Mutating a Minibinder Against an ArsR Family Regulator

The target was an ArsR family regulatory protein from Thermosyntropha, or possibly one domain of it: MEIVQVLRTLGDKSRLRIVNILREGHLSVGEIEHILELTQSNVSKHLSKLKAAGIINQERRAQWIYYGLNNAIMDKYPLLRELLEKELDKIETCRQDLKKLREYRQRRKLSLET

The starting design was a minibinder of 64 residues: MREEIEQLKAARAQLSRALDQFNFVLSELEDAGEDTGTLEELNQVMGNSLDEMDELIREMEAAA

Computed backbone of the complex, before any changes:
């Protein structure tokens, strides 16, 4: 069953943290590494597993690759939408990671304006 | 006030159905001998959310 494989893939703390910050938009591998303080090899391995399970997709823009949540799987399984849109906000680590993401984007926005 | 209570009851029903599906998958993975520690934590978060909704509904109905 596809949903069993999807939840198995989300059953890892690091992968859950990655999916959580992707809730607020696309990110590159380097951005995920920076925000979550994970190694490149660790992040790349987890992204590969998330992509293989259909949880995330990638988009190439020029020479950069960005990852984001796959809306198709979210539309197919209301369980995933409930979990990812509502229940992750109740986990302290997930809230802290979103705060780091928002701070990162604010700094980047200010840097681009100067 | 009654519209807010009915909206919360509808949200509770959605969470309850999601939790039922989650419990089924968790049972499948446990039967297969998989490490389910992270999923068990998520299951507990969802269960706590359901309990909180039940408490809020009771409080709102008592105040109505």
């Amino acid at each position: 069953m596809e949903i069993v494989q999807v939840l198995r893939t989300l059953g890892d703390k690091s992968r859950l943290r990655i999916v959580n910050i992707l809730r607020e938009g696309h990110l590159s591998v380097g951005e995920i590494e920076h925000i979550l303080e994970l190694t490149q090899s660790n992040v790349s391995k987890h992204l590969s597993k998330l992509k293989a399970a259909g949880i995330i997709n990638q988009e190439r823009r020029a020479q950069w690759i960005y990852y984001g949540l796959n809306n198709a799987i979210m539309d197919k399984y209301p369980l995933l939408r409930e979990l990812l849109e509502k229940e992750l906000d109740k986990i302290e680590t997930c809230r802290q990671d979103l705060k780091k993401l928002r701070e990162y984007r604010q700094r980047r926005k200010l840097s681009l304006e100067t | 006030m009654r519209e807010e209570i009915e909206q919360l009851k509808a949200a509770r029903a959605q969470l309850s159905r999601a939790l039922d599906q989650f419990n089924f998958v968790l049972s499948e993975l446990e039967d297969a001998g998989e490490d389910t520690g992270t999923l068990e934590e998520l299951n507990q978060v969802m269960g706590n959310s359901l309990d909180e909704m039940d408490e809020l509904i009771r409080e709102m109905e008592a105040a109505a």

The site was largely helical. It included the target's N-terminal stretch from Met1 to Leu16 and a later stretch from Pro78 to Ile91, both mixing hydrophobic and charged residues. The binder met it with two helices and their connecting loop. All structures and binding outcomes below were computed, not measured. Each round mutated the working design, meaning the best design so far, and was judged against it.

Round 1 introduced E34Q in the binder's loop, where Glu34 formed a salt bridge with target Arg8. The predicted verdict was a large impairment of binding, and no reliable complex emerged. Glutamine has about the same reach as glutamate but no charge, so the lost attraction to Arg8 was the likely cause. The mutation was discarded.

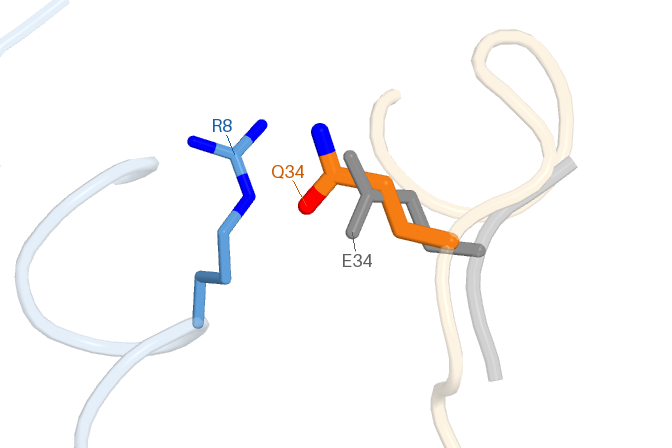
E34Q is overlaid on the earlier pose beside target Arg8, with the old side chain gray, the new one orange and target residues blue. Here and below, any dashes link polar atoms that lie close in one sampled model; the text follows the consensus of the predictions, so the two can differ.

Round 2 tried Q21F+V25F+E41G. In the binder's first helix, Gln21 lay against target Leu79, and Val25 against Ile3, Val4 and Leu7; Glu41 in the second helix grazed Lys13. The modelled interaction was greatly weakened, leaving the binder's position uncertain. Two new rings may have crowded the interface, or glycine may have loosened the helix. None of the three was kept.

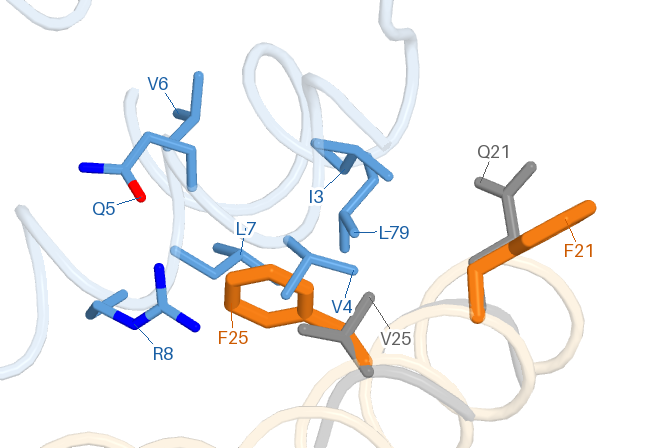
Q21F and V25F are overlaid on the earlier pose near target Ile3, Val4, Leu7 and Leu79.

Round 3 applied L42E+V45A to the second helix. Binder Leu42 contacted target Leu16 and Leu83, while Val45 rested against Lys90 and Ile91. According to the prediction, the variant bound far worse than the working design and had no dependable pose. Placing a charge between leucines was probably costly, and alanine offered less hydrophobic surface, though the two effects could not be separated. Both were dropped.

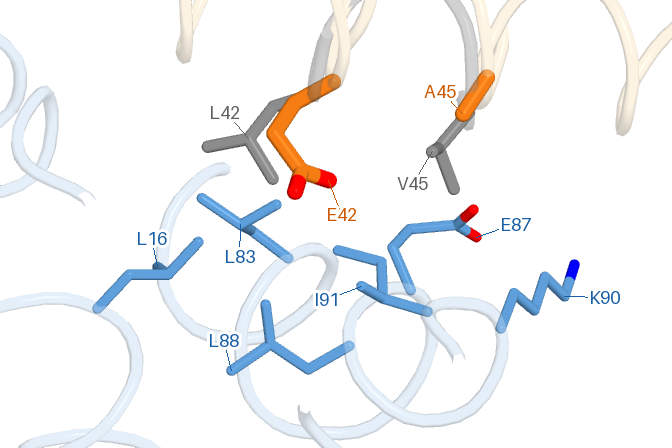
L42E and V45A are overlaid on the earlier pose near target Leu16, Leu83, Lys90 and Ile91.

Round 4 tested L39V, also in the second helix, where binder Leu39 covered target Leu7 and Gly11. The computed verdict was severe impairment, with no trustworthy placement. Valine is shorter, branches next to the backbone and favors helices less. It probably could not fill the space over Gly11, which has no side chain to meet it. Leucine was retained.

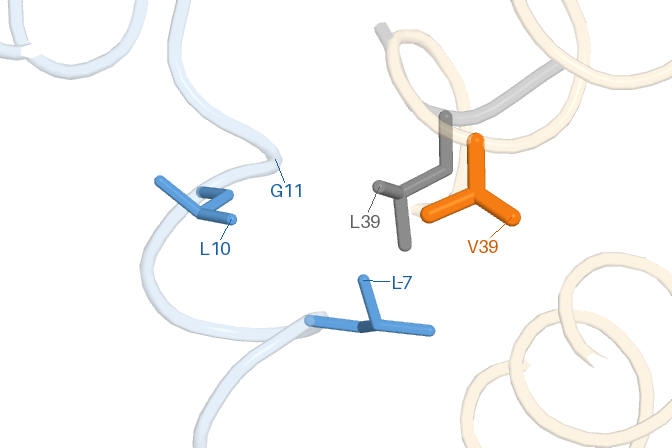
L39V is overlaid on the earlier pose near target Leu7, Leu10 and Gly11.

Round 5 made M46I farther along that helix, where binder Met46 leaned against target Glu87. The predicted interaction was sharply weakened, and the complex was poorly defined. The residues are similar in size, so shape was the likelier explanation: a flexible, unbranched methionine may fit where a stiffer isoleucine cannot. Methionine stayed.

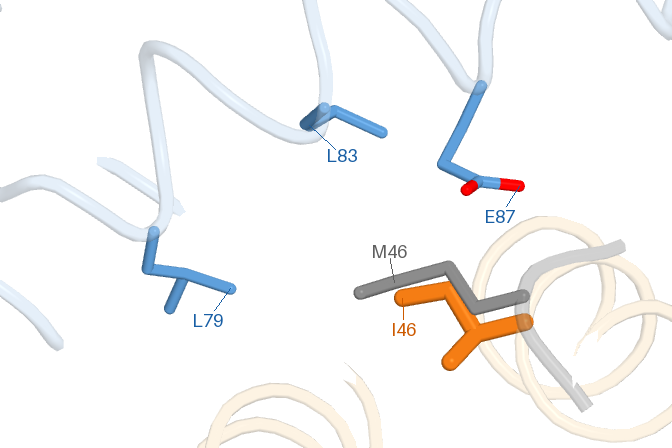
M46I is shown with target Leu79, Leu83 and Glu87.

Round 6 brought A18I+F22M+F24A to the first helix. Binder Ala18 touched target Leu79 and Glu82, Phe22 touched Leu7 and Leu79, and Phe24 touched Met1. The variant was predicted to bind much worse than the working design and gave no credible pose. Losing Phe22 was a plausible cause, since its ring spanned both stretches of the site, but no mutation could be blamed individually. The set was rejected.

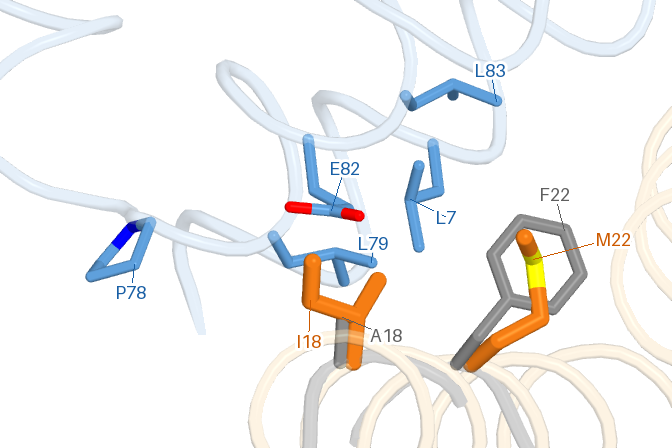
A18I and F22M are overlaid on the earlier pose near target Leu7, Leu79 and Glu82.

Round 7 introduced E34D, shortening the binder loop residue that paired with target Arg8. The predicted verdict was improvement. Asp34 kept the salt bridge, and binder Val45 gained a contact with target Glu87. Aspartate carries the same charge on a less flexible side chain, which may have held the loop more firmly and let the second helix settle. E34D entered the working design.

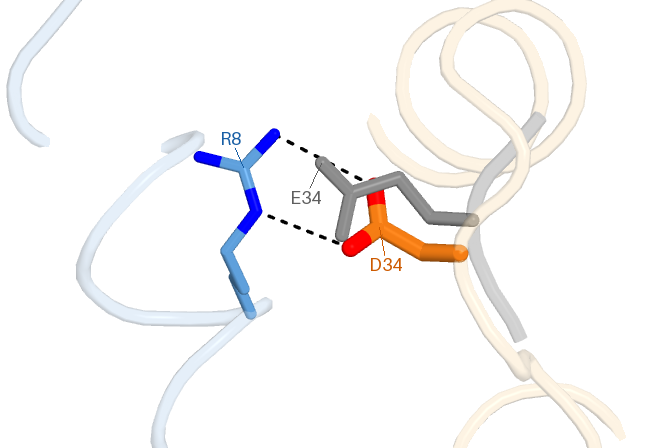
E34D is shown with target Arg8.

Round 8 combined L39V+S49L in the second helix. Binder Leu39 covered target Leu7 and Gly11, and Ser49 hydrogen-bonded to Glu87 and Lys90. The computed interaction was greatly weakened, with no reliable arrangement of the chains. Leucine could not have made the serine's side-chain hydrogen bonds, but L39V had already been damaging alone, so the cost of S49L remained unknown. Neither was kept.

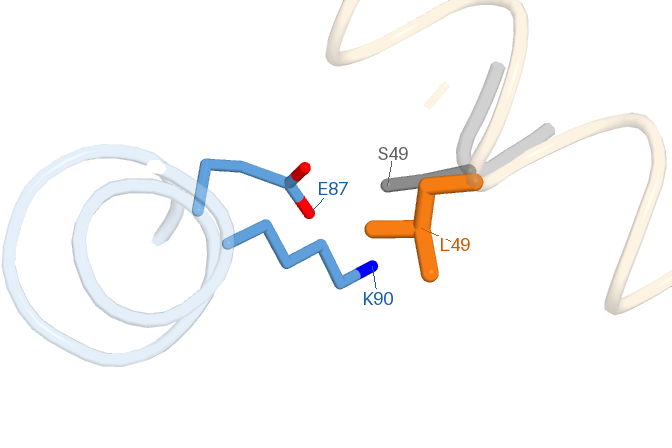
S49L is overlaid on the earlier pose near target Glu87 and Lys90.

Round 9 tested F24Y in the first helix, where binder Phe24 lay against target Met1. By the prediction, the variant bound about as well as the working design. Tyr24 made the same contact, and at this edge of the site its hydroxyl could probably face solvent. Phenylalanine was retained.

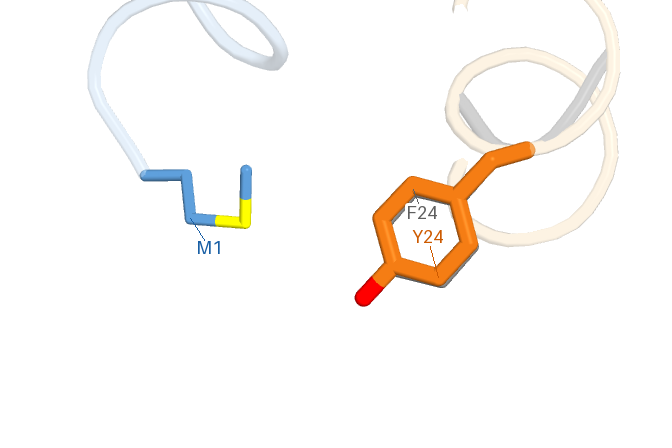
F24Y is shown with target Met1.

Round 10 tried T38V+L39Q near the start of the second helix. Binder Thr38 sat against target Gly11, and Leu39 against Leu7 and Gly11. The modelled verdict was improved binding. Val38 touched both Gly11 and Asp12, while Gln39 hydrogen-bonded to the backbone of Leu7. Binder Glu28 gained a contact with target Val4, and Met46 with Leu79, although a salt bridge from binder Glu41 to target Lys13 was lost.

Replacing threonine's hydroxyl with a methyl group may have suited the surface around Gly11. Glutamine, unlike the valine tried at position 39, also had the length to reach across that surface. The credit could not be divided, and both mutations were carried forward.

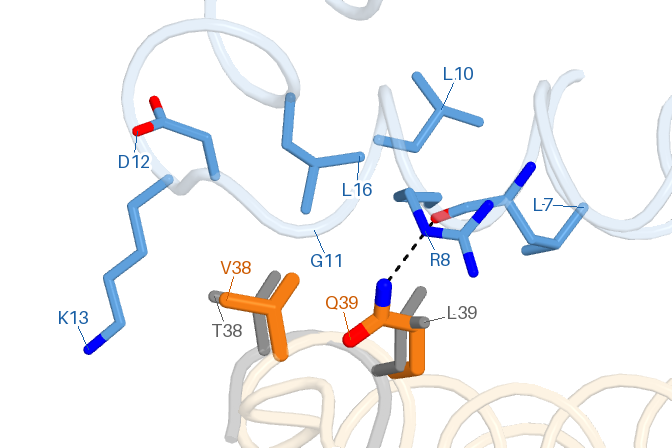
T38V and L39Q are shown with target Leu7, Gly11 and Asp12.

Round 11 applied A18Q+Q21Y+V25F to the first helix. Binder Ala18 contacted target Leu79 and Glu82, Gln21 contacted Leu79, and Val25 met the hydrophobic residues near the target's N terminus. The predicted interaction was much weaker, and the pose became uncertain. As in round 2, rings had been placed at both 21 and 25, suggesting crowding without showing which position objected. All three were discarded.

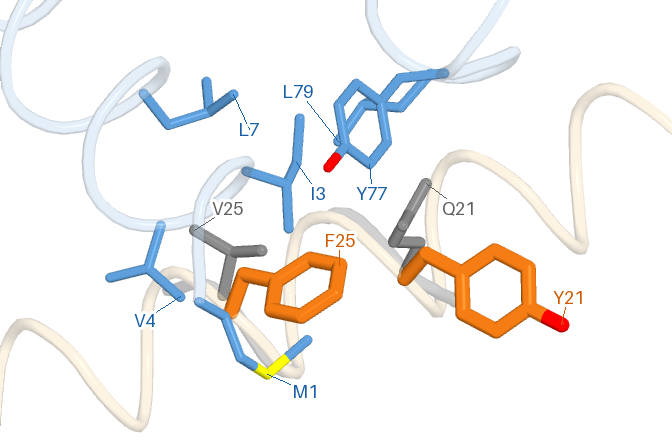
Q21Y and V25F are overlaid on the earlier pose near target Ile3, Val4, Leu7 and Leu79.

Round 12 paired A18L+D34E. Binder Ala18 faced target Leu79 and Glu82, and Asp34 held the salt bridge to Arg8. According to the prediction, the variant bound far worse than the working design and lacked a dependable pose. D34E reversed an earlier gain and was therefore suspect, although this round alone could not clear the leucine. The working design was unchanged.

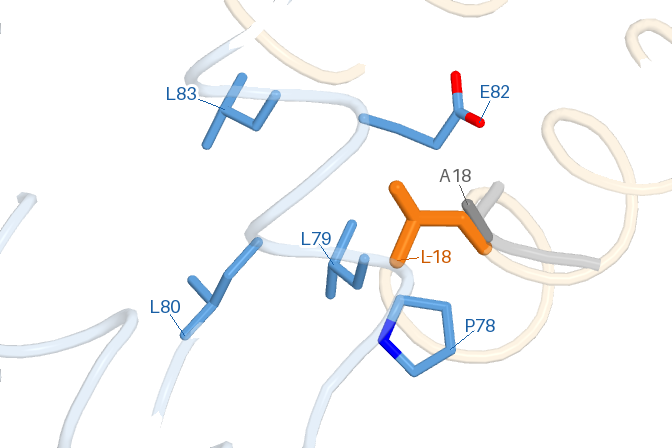
A18L is overlaid on the earlier pose near target Pro78, Leu79 and Glu82.

Round 13 introduced E28L+Q39L, one mutation in each helix. Binder Glu28 rested against target Val4, and Gln39 hydrogen-bonded to the Leu7 backbone. The predicted verdict was essentially no change. Leu28 only brushed Val4, and Leu39 again covered Leu7 and Gly11. Contacts from binder Phe24, Val25 and Met46 to target Met1, Ile3 and Leu79, respectively, were lost. The hydrogen bond thus seemed dispensable, perhaps because hydrophobic contact replaced it. The pair was not adopted.

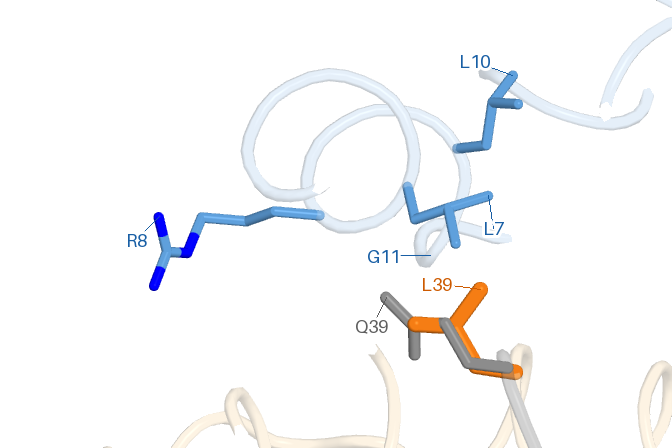
Q39L is shown with target Leu7, Arg8, Leu10 and Gly11.

Round 14 tested D34N+L42F+V45P. Binder Asp34 paired with target Arg8, Leu42 touched Leu16 and Leu83, and Val45 touched Glu87, Lys90 and Ile91. The modelled interaction was drastically weakened, with no credible complex. Any of the three could have been responsible: asparagine removed the loop residue's charge, phenylalanine added bulk, and proline tends to break a helix. None was retained.

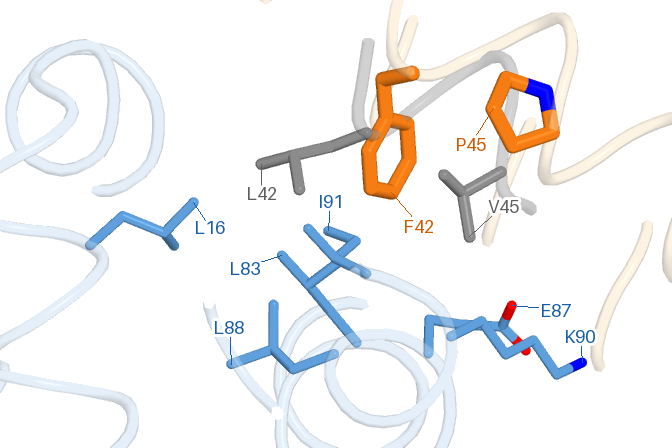
L42F and V45P are overlaid on the earlier pose near target Leu16, Leu83, Glu87, Lys90 and Ile91.

Round 15 combined A18L+E28L+Q39L. Binder Ala18 touched target Leu79 and Glu82, Glu28 touched Val4, and Gln39 bonded to the Leu7 backbone. The variant was predicted to bind better than the working design. Leu18 reached Pro78 as well as Leu79 and Glu82, while Leu28 and Leu39 made the same contacts as in round 13. Binder Phe22 gained a contact with target Leu83 as Leu42 lost it, and Val25 drew away from Ile3.

This variant differed from that of round 13 only by A18L, so the gain in this background could be assigned to Leu18. It probably covered hydrophobic surface beyond alanine's reach. The result also pointed to D34E as the likelier problem in round 12. All three mutations were carried forward.

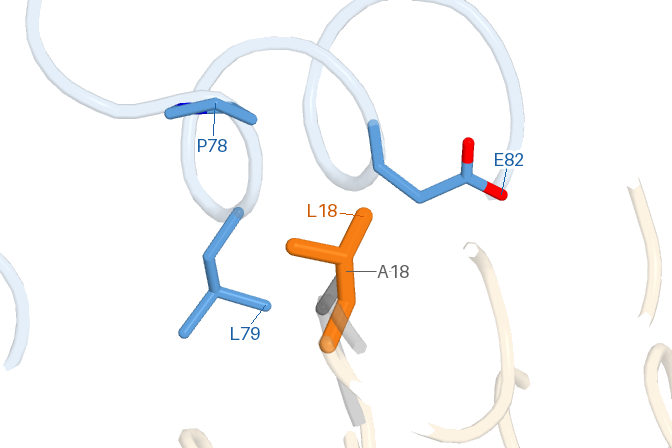
A18L is shown with target Pro78, Leu79 and Glu82.

Round 16 made E52D in the second helix, where binder Glu52 only skimmed target Lys90. The computed verdict was no appreciable change. The shorter Asp52 had no persistent contact with the target, suggesting that this peripheral position contributed little. Glutamate stayed.

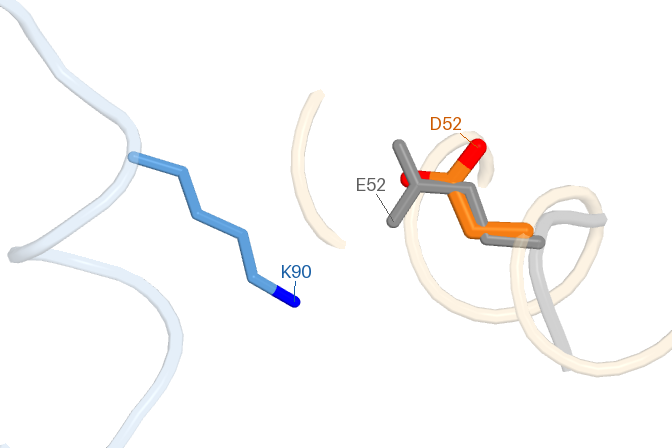
E52D is shown with target Lys90.

Round 17 tried L28F+D34S+L42F. Binder Leu28 brushed target Val4, Asp34 paired with Arg8, and Leu42 lay against Leu16. The predicted interaction was greatly weakened, and the binder could not be placed reliably. Serine removed the charge at position 34, which had been costly in round 1, though the two new rings may also have interfered. The set was rejected.

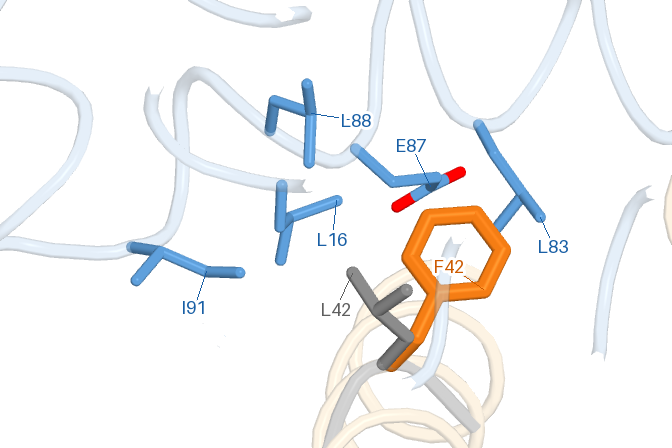
L42F is overlaid on the earlier pose near target Leu16, Leu83 and Ile91.

The best design overall came from round 15 and differed from the start by A18L+E28L+E34D+T38V, position 39 having returned to leucine. It was predicted to bind far better than the starting design, through a confidently modelled interface.

Its sequence was: MREEIEQLKAARAQLSRLLDQFNFVLSLLEDAGDDTGVLEELNQVMGNSLDEMDELIREMEAAA

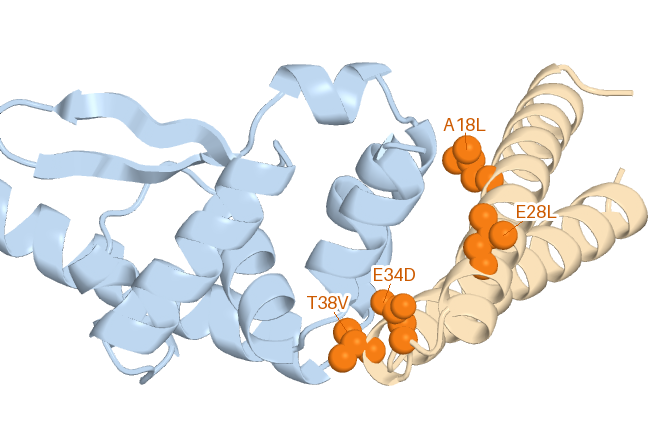
The whole final complex is shown with the target pale blue, the binder pale orange and the side chains that differ from the start as orange spheres.

For this target, the predictions favored a closely fitted hydrophobic face anchored by a negative charge at binder position 34. Aspartate was preferred to glutamate for pairing with target Arg8, and every variant with a neutral residue there fared much worse. In the first helix, the favored face had Leu18 against target Pro78, Leu79 and Glu82, Phe22 spanning Leu7, Leu79 and Leu83, and Val25 and Leu29 beside Val4. In the second, it had Val38 over target Gly11 to Lys13, leucine or glutamine at 39 against Leu7, and Leu42 against Leu16. Binder Val45 and the flexible Met46 continued the face toward target Glu87, and Ser49 supplied hydrogen bonds to Glu87 and Lys90.

The predictions argued most directly against losing the charge at 34 and against the beta-branched residues valine at 39 and isoleucine at 46. Rings at 21, 25 or 42, a charge at 42 and proline at 45 also looked unfavorable, though each was tested only alongside other mutations. Conservative changes at the peripheral positions 24 and 52 made little predicted difference.